Substitutions in a minibinder against a Pseudomonas phage recombinase

The target is a predicted phage recombinase of the RecA/RadA family from Pseudomonas, or possibly one domain of it.

Target sequence: MATNYIEDGESLTLIAPAGGVVSGVPLAINTLMVVPLTTAAEGETFAGKPNGVWKLGCTAGLKAGVKVSLKAGALVADGTASSVPFGKLTADEAGGYAPALLIQQ

Starting minibinder sequence: GRHVVLPAKKDDLDVRVELRDDEATLTIFRNGKEYVFIFEGLKEGEVRFDFEEELVVPASVKGDTVSFLIYDENEKRYLVIATYEGEIKLN

Backbone model:
Amino acid sequence: MATNYIEDGESLTLIAPAGGVVSGVPLAINTLMVVPLTTAAEGETFAGKPNGVWKLGCTAGLKAGVKVSLKAGALVADGTASSVPFGKLTADEAGGYAPALLIQQ
Amino acid sequence: GRHVVLPAKKDDLDVRVELRDDEATLTIFRNGKEYVFIFEGLKEGEVRFDFEEELVVPASVKGDTVSFLIYDENEKRYLVIATYEGEIKLN
Repeated sequence: MATNYIEDGESLTLIAPAGGVVSGVPLAINTLMVVPLTTAAEGETFAGKPNGVWKLGCTAGLKAGVKVSLKAGALVADGTASSVPFGKLTADEAGGYAPALLIQQ
Repeated sequence: GRHVVLPAKKDDLDVRVELRDDEATLTIFRNGKEYVFIFEGLKEGEVRFDFEEELVVPASVKGDTVSFLIYDENEKRYLVIATYEGEIKLN
């Protein structure tokens, strides 16, 4: 019997970093990319999703299927300086938004 | 029919949040410049992103609470939480 089980990992229990978190707005904790399900201030516990498809702010012109990263709360082209890999778009960017599948790297 | 205007300040970031029936406005005064972000029809469970030059502001609503996450020009993050009951925090 494994006694080191904690949780299923479908939703993570995490501590909000400096600057806090807002529900639905992705952030990286180092390389762990998550989307908070709750809003929390620094030091508070929050529930975060490590997967799923999310409608997010996105730079213009990115197409379905391309790899994207997160920078300053919005999706940018993969490889953008100071960005953290997020996943892939599931549809073209339109009107400043795109649906993106969160894929941990 | 609620309408509140809520100021807050931290470091050199000065903000004002105006909440009306279906519109939230965040005004940021920084480095001698004013940035205005307007979120019309923001629905519970929805996240809106608004972009003004170098600033990105995701916003979300739950019940009577509107939350804004401000990324400044150095990518430092500030959390603004404002309520239709007239409370505001800038963290």

All the structures and binding effects described here come from computation, not from measurement.

The first round makes the substitution Y71→F on binder strand 7, where the tyrosine lies against the target's A72 and G73. Modelled in complex with the target, the variant is seemingly no different as a binder, so the starting design remains the current lead. Phenylalanine keeps both contacts, although the binder's R77 loses a hydrogen bond to the backbone of target A18. In this background, the ring appears to be enough.

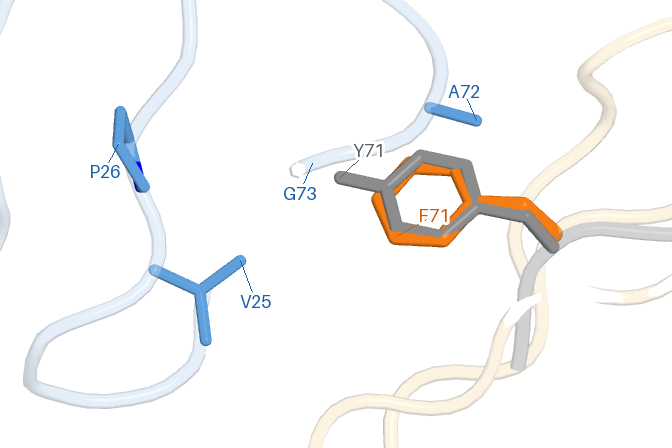
Y71→F is shown with the old side chain in gray, the new one in orange, and target V25, P26, A72 and G73 in blue. Each close-up shows one of several predicted models, with close polar atoms joined by dashes; the text counts only contacts that most of the models share.

Next comes V47→I + V56→M + R77→F. The binder's V47 rests on target G24 and its V56 grazes target A72, while its R77 lies across target G19 and hydrogen-bonds to the backbone of A18 and G20. In the model, this combination appears to impair binding. The variant cannot be placed reliably on the target. Phenylalanine cannot make arginine's hydrogen bonds, a plausible cost, but the three effects are not separable.

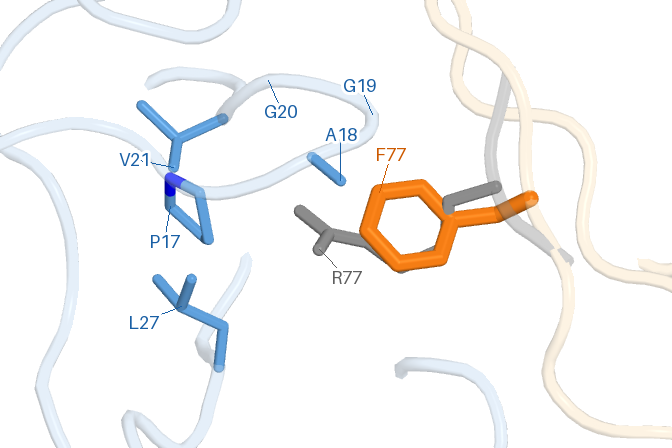
R77→F is shown beside the target loop from P17 to V21.

Round three is F49→P + F51→L + Y71→F. On binder strand 5, F49 contacts target L56, G57 and G73 and makes a backbone hydrogen bond to target Y97. The binder's F51 meets target A74, and its Y71 covers A72 and G73. With these substitutions applied, binding is predicted to go down, and no dependable complex emerges. Proline is a natural suspect, since it lacks an amide hydrogen and suits strands poorly, but it is not tested alone.

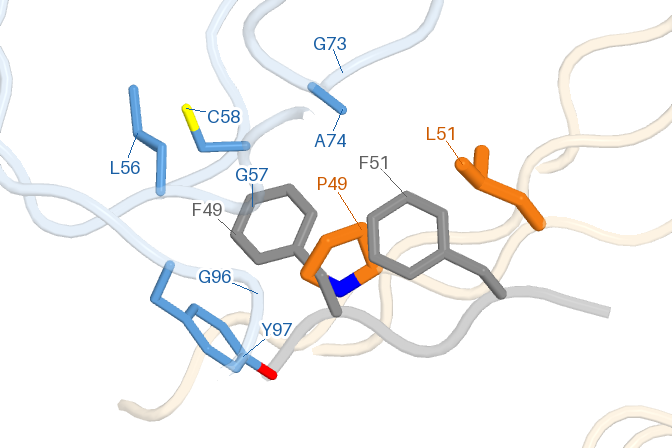
F49→P and F51→L are shown with target L56, G57, G73, A74 and Y97.

L69→I + Y71→L alters two neighbours on binder strand 7, the first touching target V22 and the second target A72 and G73. Predicted affinity is lower than for the current lead. The binding geometry is uncertain, so there are no new contacts to tell us whether the altered branching, the missing ring or both are responsible.

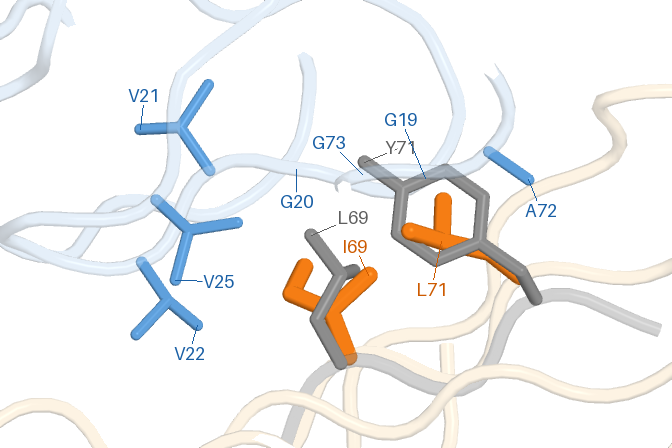
L69→I and Y71→L are shown near target V21, V22, V25, A72 and G73.

In F49→W + I81→Q, the residues replaced are the phenylalanine against target L56, G57 and G73 and a strand 8 isoleucine that only brushes target T39. This variant is expected to bind better, and it becomes the current lead. W49 preserves the old contacts, adds packing on target V25 and Y97, and hydrogen-bonds to the backbone of G73. The binder's Q81 remains peripheral, and its S67 eases off target V22. The indole, with its broader face and NH donor, is the likelier contributor, though the two substitutions arrive together.

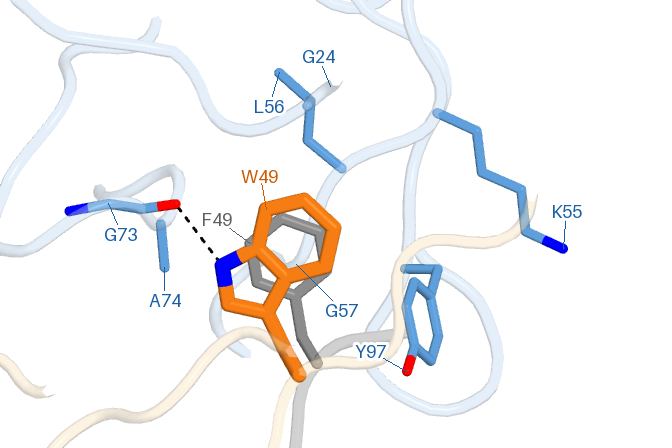
F49→W is shown among target L56, G57, G73 and Y97.

Round six tries W49→F + L69→V + R77→H. This changes the tryptophan bonded to target G73, the leucine on target V22, and the arginine that now touches target G19 and bonds to G20. Modelled with the target, the variant is seemingly a far weaker binder, with no well-defined placement. All three side chains shrink, which could loosen several parts of the interface at once.

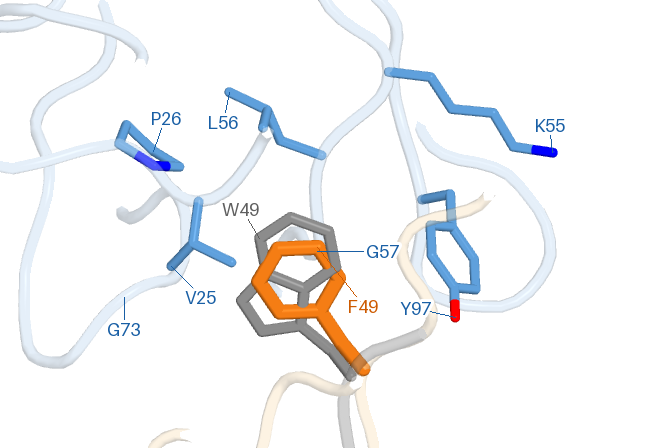
W49→F is shown with target V25, L56, G57, G73 and Y97.

W49→E replaces only the tryptophan, which contacts target V25, L56, G57, G73 and Y97. The modelled change appears to impair binding, and it leaves the arrangement of the complex unresolved. A carboxylate is costly to bury and offers little nonpolar surface, so the result suggests that this site prefers a large, uncharged ring.

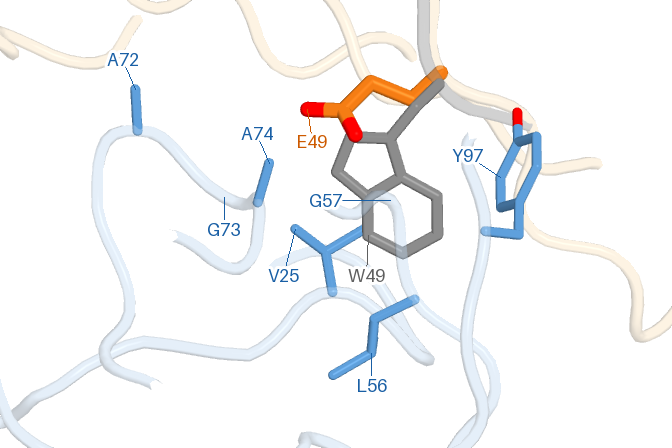
W49→E is shown facing target V25, L56, G57, G73 and Y97.

Round eight makes E75→R on binder strand 8. The glutamate lies against target K71, with which it forms a salt bridge in the starting design. With arginine here, computed binding goes down. R75 turns instead to target S82, touching it and forming a hydrogen bond. That new bond may not repay the cost of putting a positive charge near the lysine.

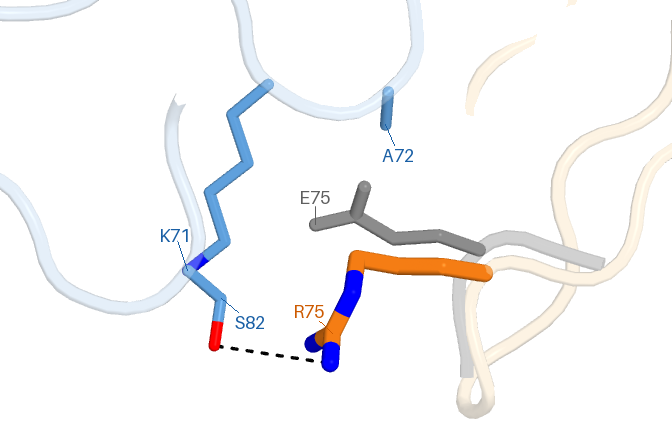
E75→R is shown with target K71, A72 and S82.

E75→Q replaces the same glutamate beside target K71. Predicted affinity is higher than for the current lead, and the substitution is carried forward. Q75 gives up the lysine contact and hydrogen-bonds to the backbone of target A72 and S82. A neutral amide can both donate and accept, so it probably suits these loops better than glutamate does, without bringing arginine's charge.

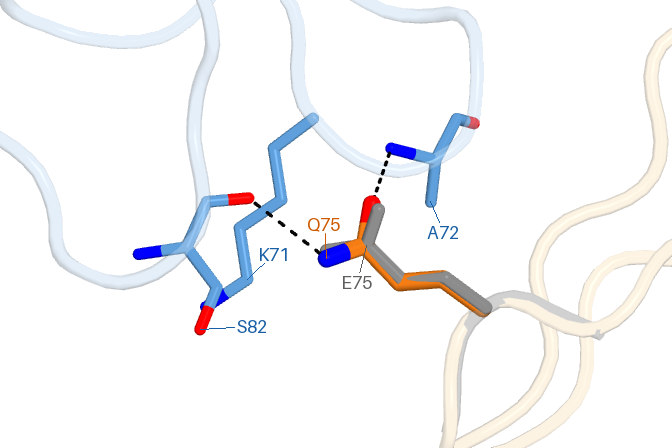
E75→Q is shown with target K71, A72 and S82.

On binder strand 6, S60→H replaces a serine that scarcely reaches target V22 and S23. The prediction is that it binds better, making this the current lead. The histidine sits against both residues, presumably filling space that serine leaves empty. Other contacts shift too: binder F51 gains target G57 and C58, binder V56 gains target A74, and binder Q75 loses its hydrogen bonds. The benefit may therefore not be purely local.

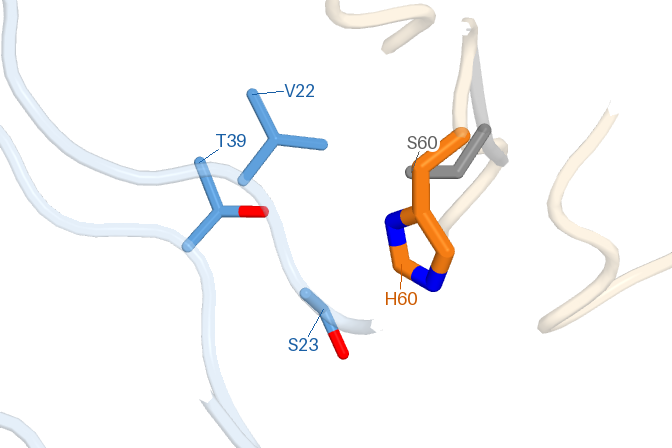
S60→H is shown beside target V22, S23 and T39.

V47→I, now on its own, adds one carbon to the strand 5 valine that rests on target G24. In the modelled complex, the variant is seemingly a weaker binder. Isoleucine still touches G24, but binder L69 loses target V22, and binder L79 loses a backbone hydrogen bond with target G19. Glycine allows a very close approach, and the extra bulk may prop the surfaces apart.

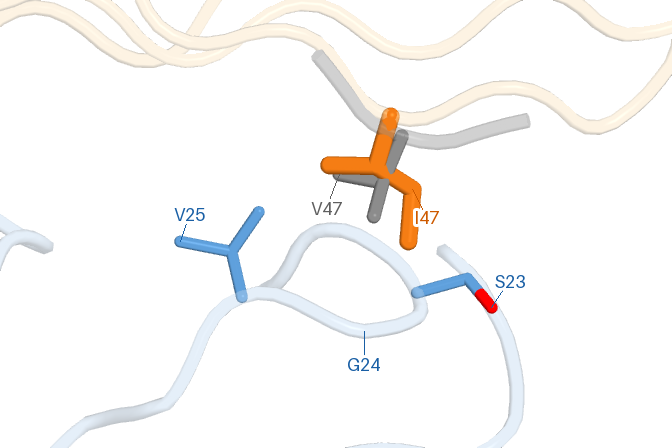
V47→I is shown against target S23, G24 and V25.

Round twelve is R48→L + V56→S. The binder's R48 makes only glancing contact with target Y97, whereas its V56 now nestles against target A72 and A74. As modelled, the pair appears to impair binding. L48 stays marginal, S56 trades the packing for a hydrogen bond to the A72 backbone, and the bond between binder L79 and target G19 is again lost. Losing nonpolar contact is a reasonable explanation, though an effect of position 48 cannot be excluded.

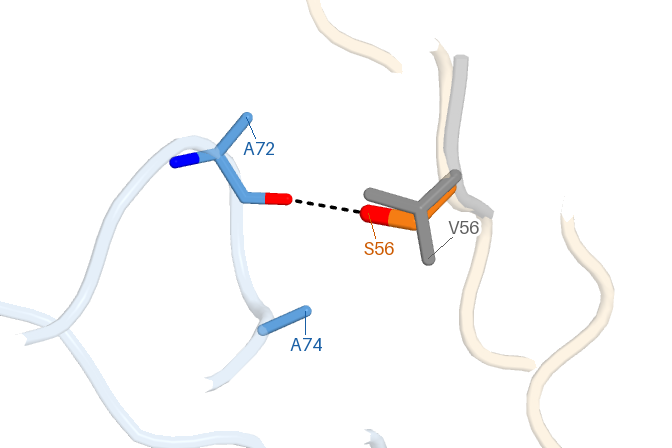
V56→S is shown with target A72 and A74.

In V61→A + S67→A + L90→F, only the strand 7 serine has even a light touch on the target, at V22 and T39. With all three applied, binding is predicted to go up, and they pass into the current lead. A67 settles onto target V22, while binder positions 61 and 90 still make no consistent contact. The binder's Q75 recovers its hydrogen bonds and touches target A72, although its W49 loses target V25 and its F51 loses G57 and C58. Alanine may suit the target valine better than serine does, but the other substitutions could act through the binder's fold.

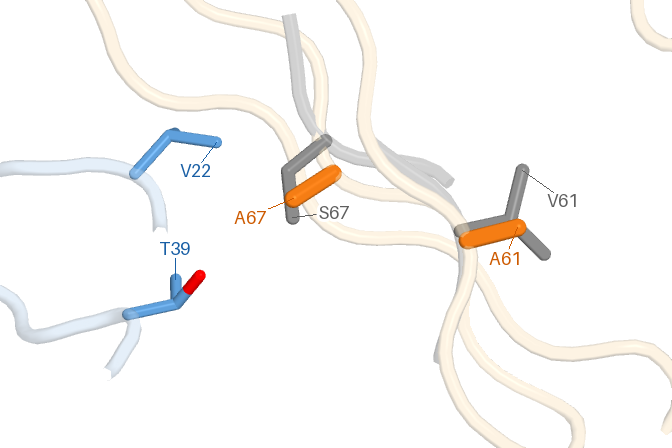
S67→A and V61→A are shown with target V22 and T39.

L69→I moves the branch point of a strand 7 side chain that now spans target V22 and V25. Computed affinity is lower than for the current lead. Isoleucine keeps V22 but exchanges V25 for V21, and binder Q75 no longer packs against target A72. The two residues are similarly hydrophobic, so shape probably makes the difference.

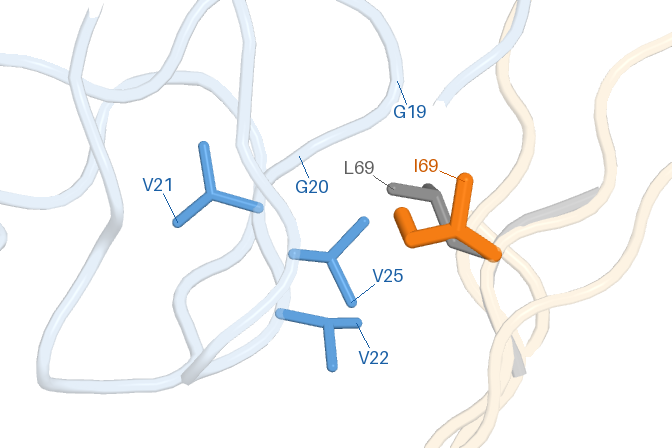
L69→I is shown near target V21, V22 and V25.

R77→V replaces the strand 8 arginine that crosses target G19 and bonds to the backbone of A18 and G20. This one is predicted to bind far worse, and it has no trustworthy position on the target. A glycine-rich loop offers exposed carbonyls to a long hydrogen-bond donor, and valine has neither the reach nor the chemistry. That reading also fits the earlier combinations with phenylalanine or histidine here.

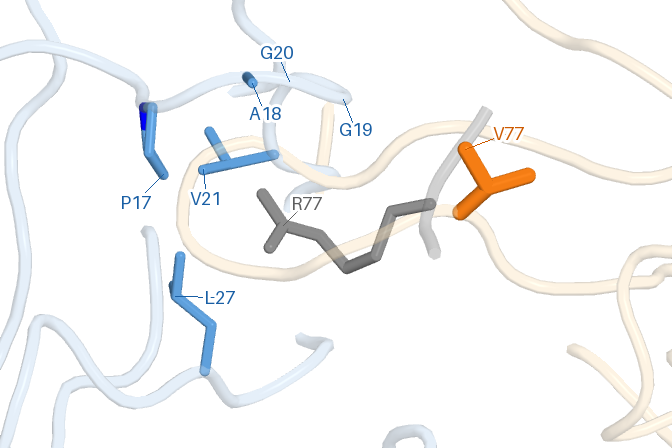
R77→V, with the variant laid onto the earlier design's pose, is shown beside target A18, G19 and G20.

Round sixteen applies Y71→F to the current lead, whose tyrosine still lies on target A72 and G73. Modelled with the target, the variant is seemingly a far weaker binder, and its binding mode is uncertain. The same substitution is about neutral in the starting design, and the contacts do not explain the difference. Tolerance in one background evidently need not carry over to another.

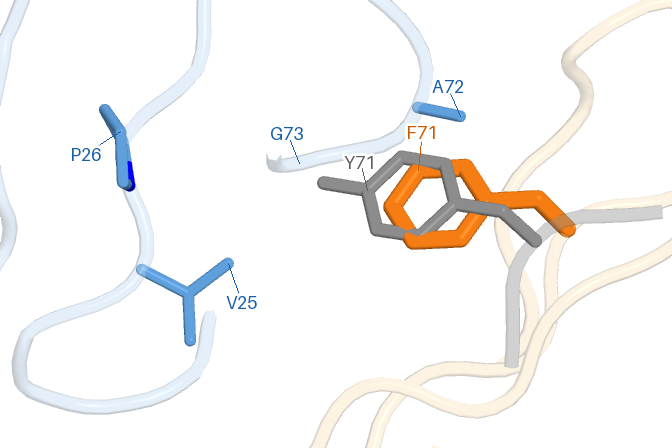
Y71→F is shown with target V25, P26, A72 and G73.

The best design is therefore the one from round thirteen, carrying F49→W + S60→H + V61→A + S67→A + E75→Q + I81→Q + L90→F. It is predicted to bind far better than the start, and its interface is modelled with confidence.

Final minibinder sequence: GRHVVLPAKKDDLDVRVELRDDEATLTIFRNGKEYVFIFEGLKEGEVRWDFEEELVVPAHAKGDTVAFLIYDENQKRYLVQATYEGEIKFN

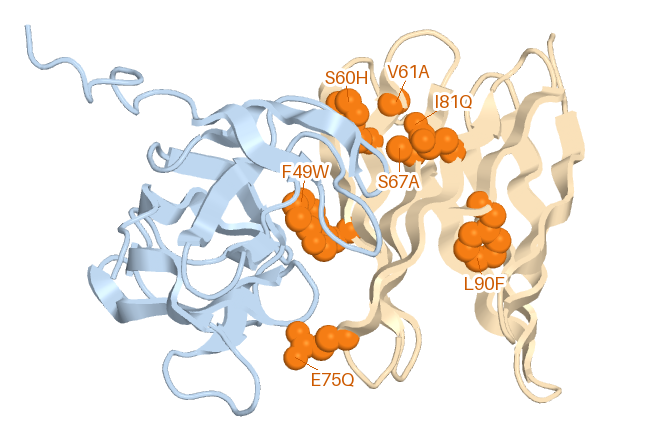
The whole final complex is shown with the target in pale blue, the binder in pale orange, and side chains that differ from the start as orange spheres.

The predictions favor a binder whose strands lay closely fitted side chains across the target's loops and hydrogen-bond to their exposed backbone. On one side, that means tryptophan at binder position 49 against target L56, G57, G73 and Y97, with binder F51, V56 and Y71 covering the target loop from A72 to A74. At binder position 75, neutral glutamine is preferred to glutamate or arginine. On the other side, binder H60, A67 and L69 gather around target V22, binder V47 and P58 meet target G24 and V25 respectively, and binder L79 covers target T39 and A41. Binder position 77 calls for arginine to reach the backbone of target A18 and G20.

On the binder, the predictions argue against shortening R77, putting an acid at 49, using isoleucine at 47 or 69, and removing the Y71 hydroxyl from the final design. Proline at 49 and serine at 56 also look unfavorable, though each is seen only in combination.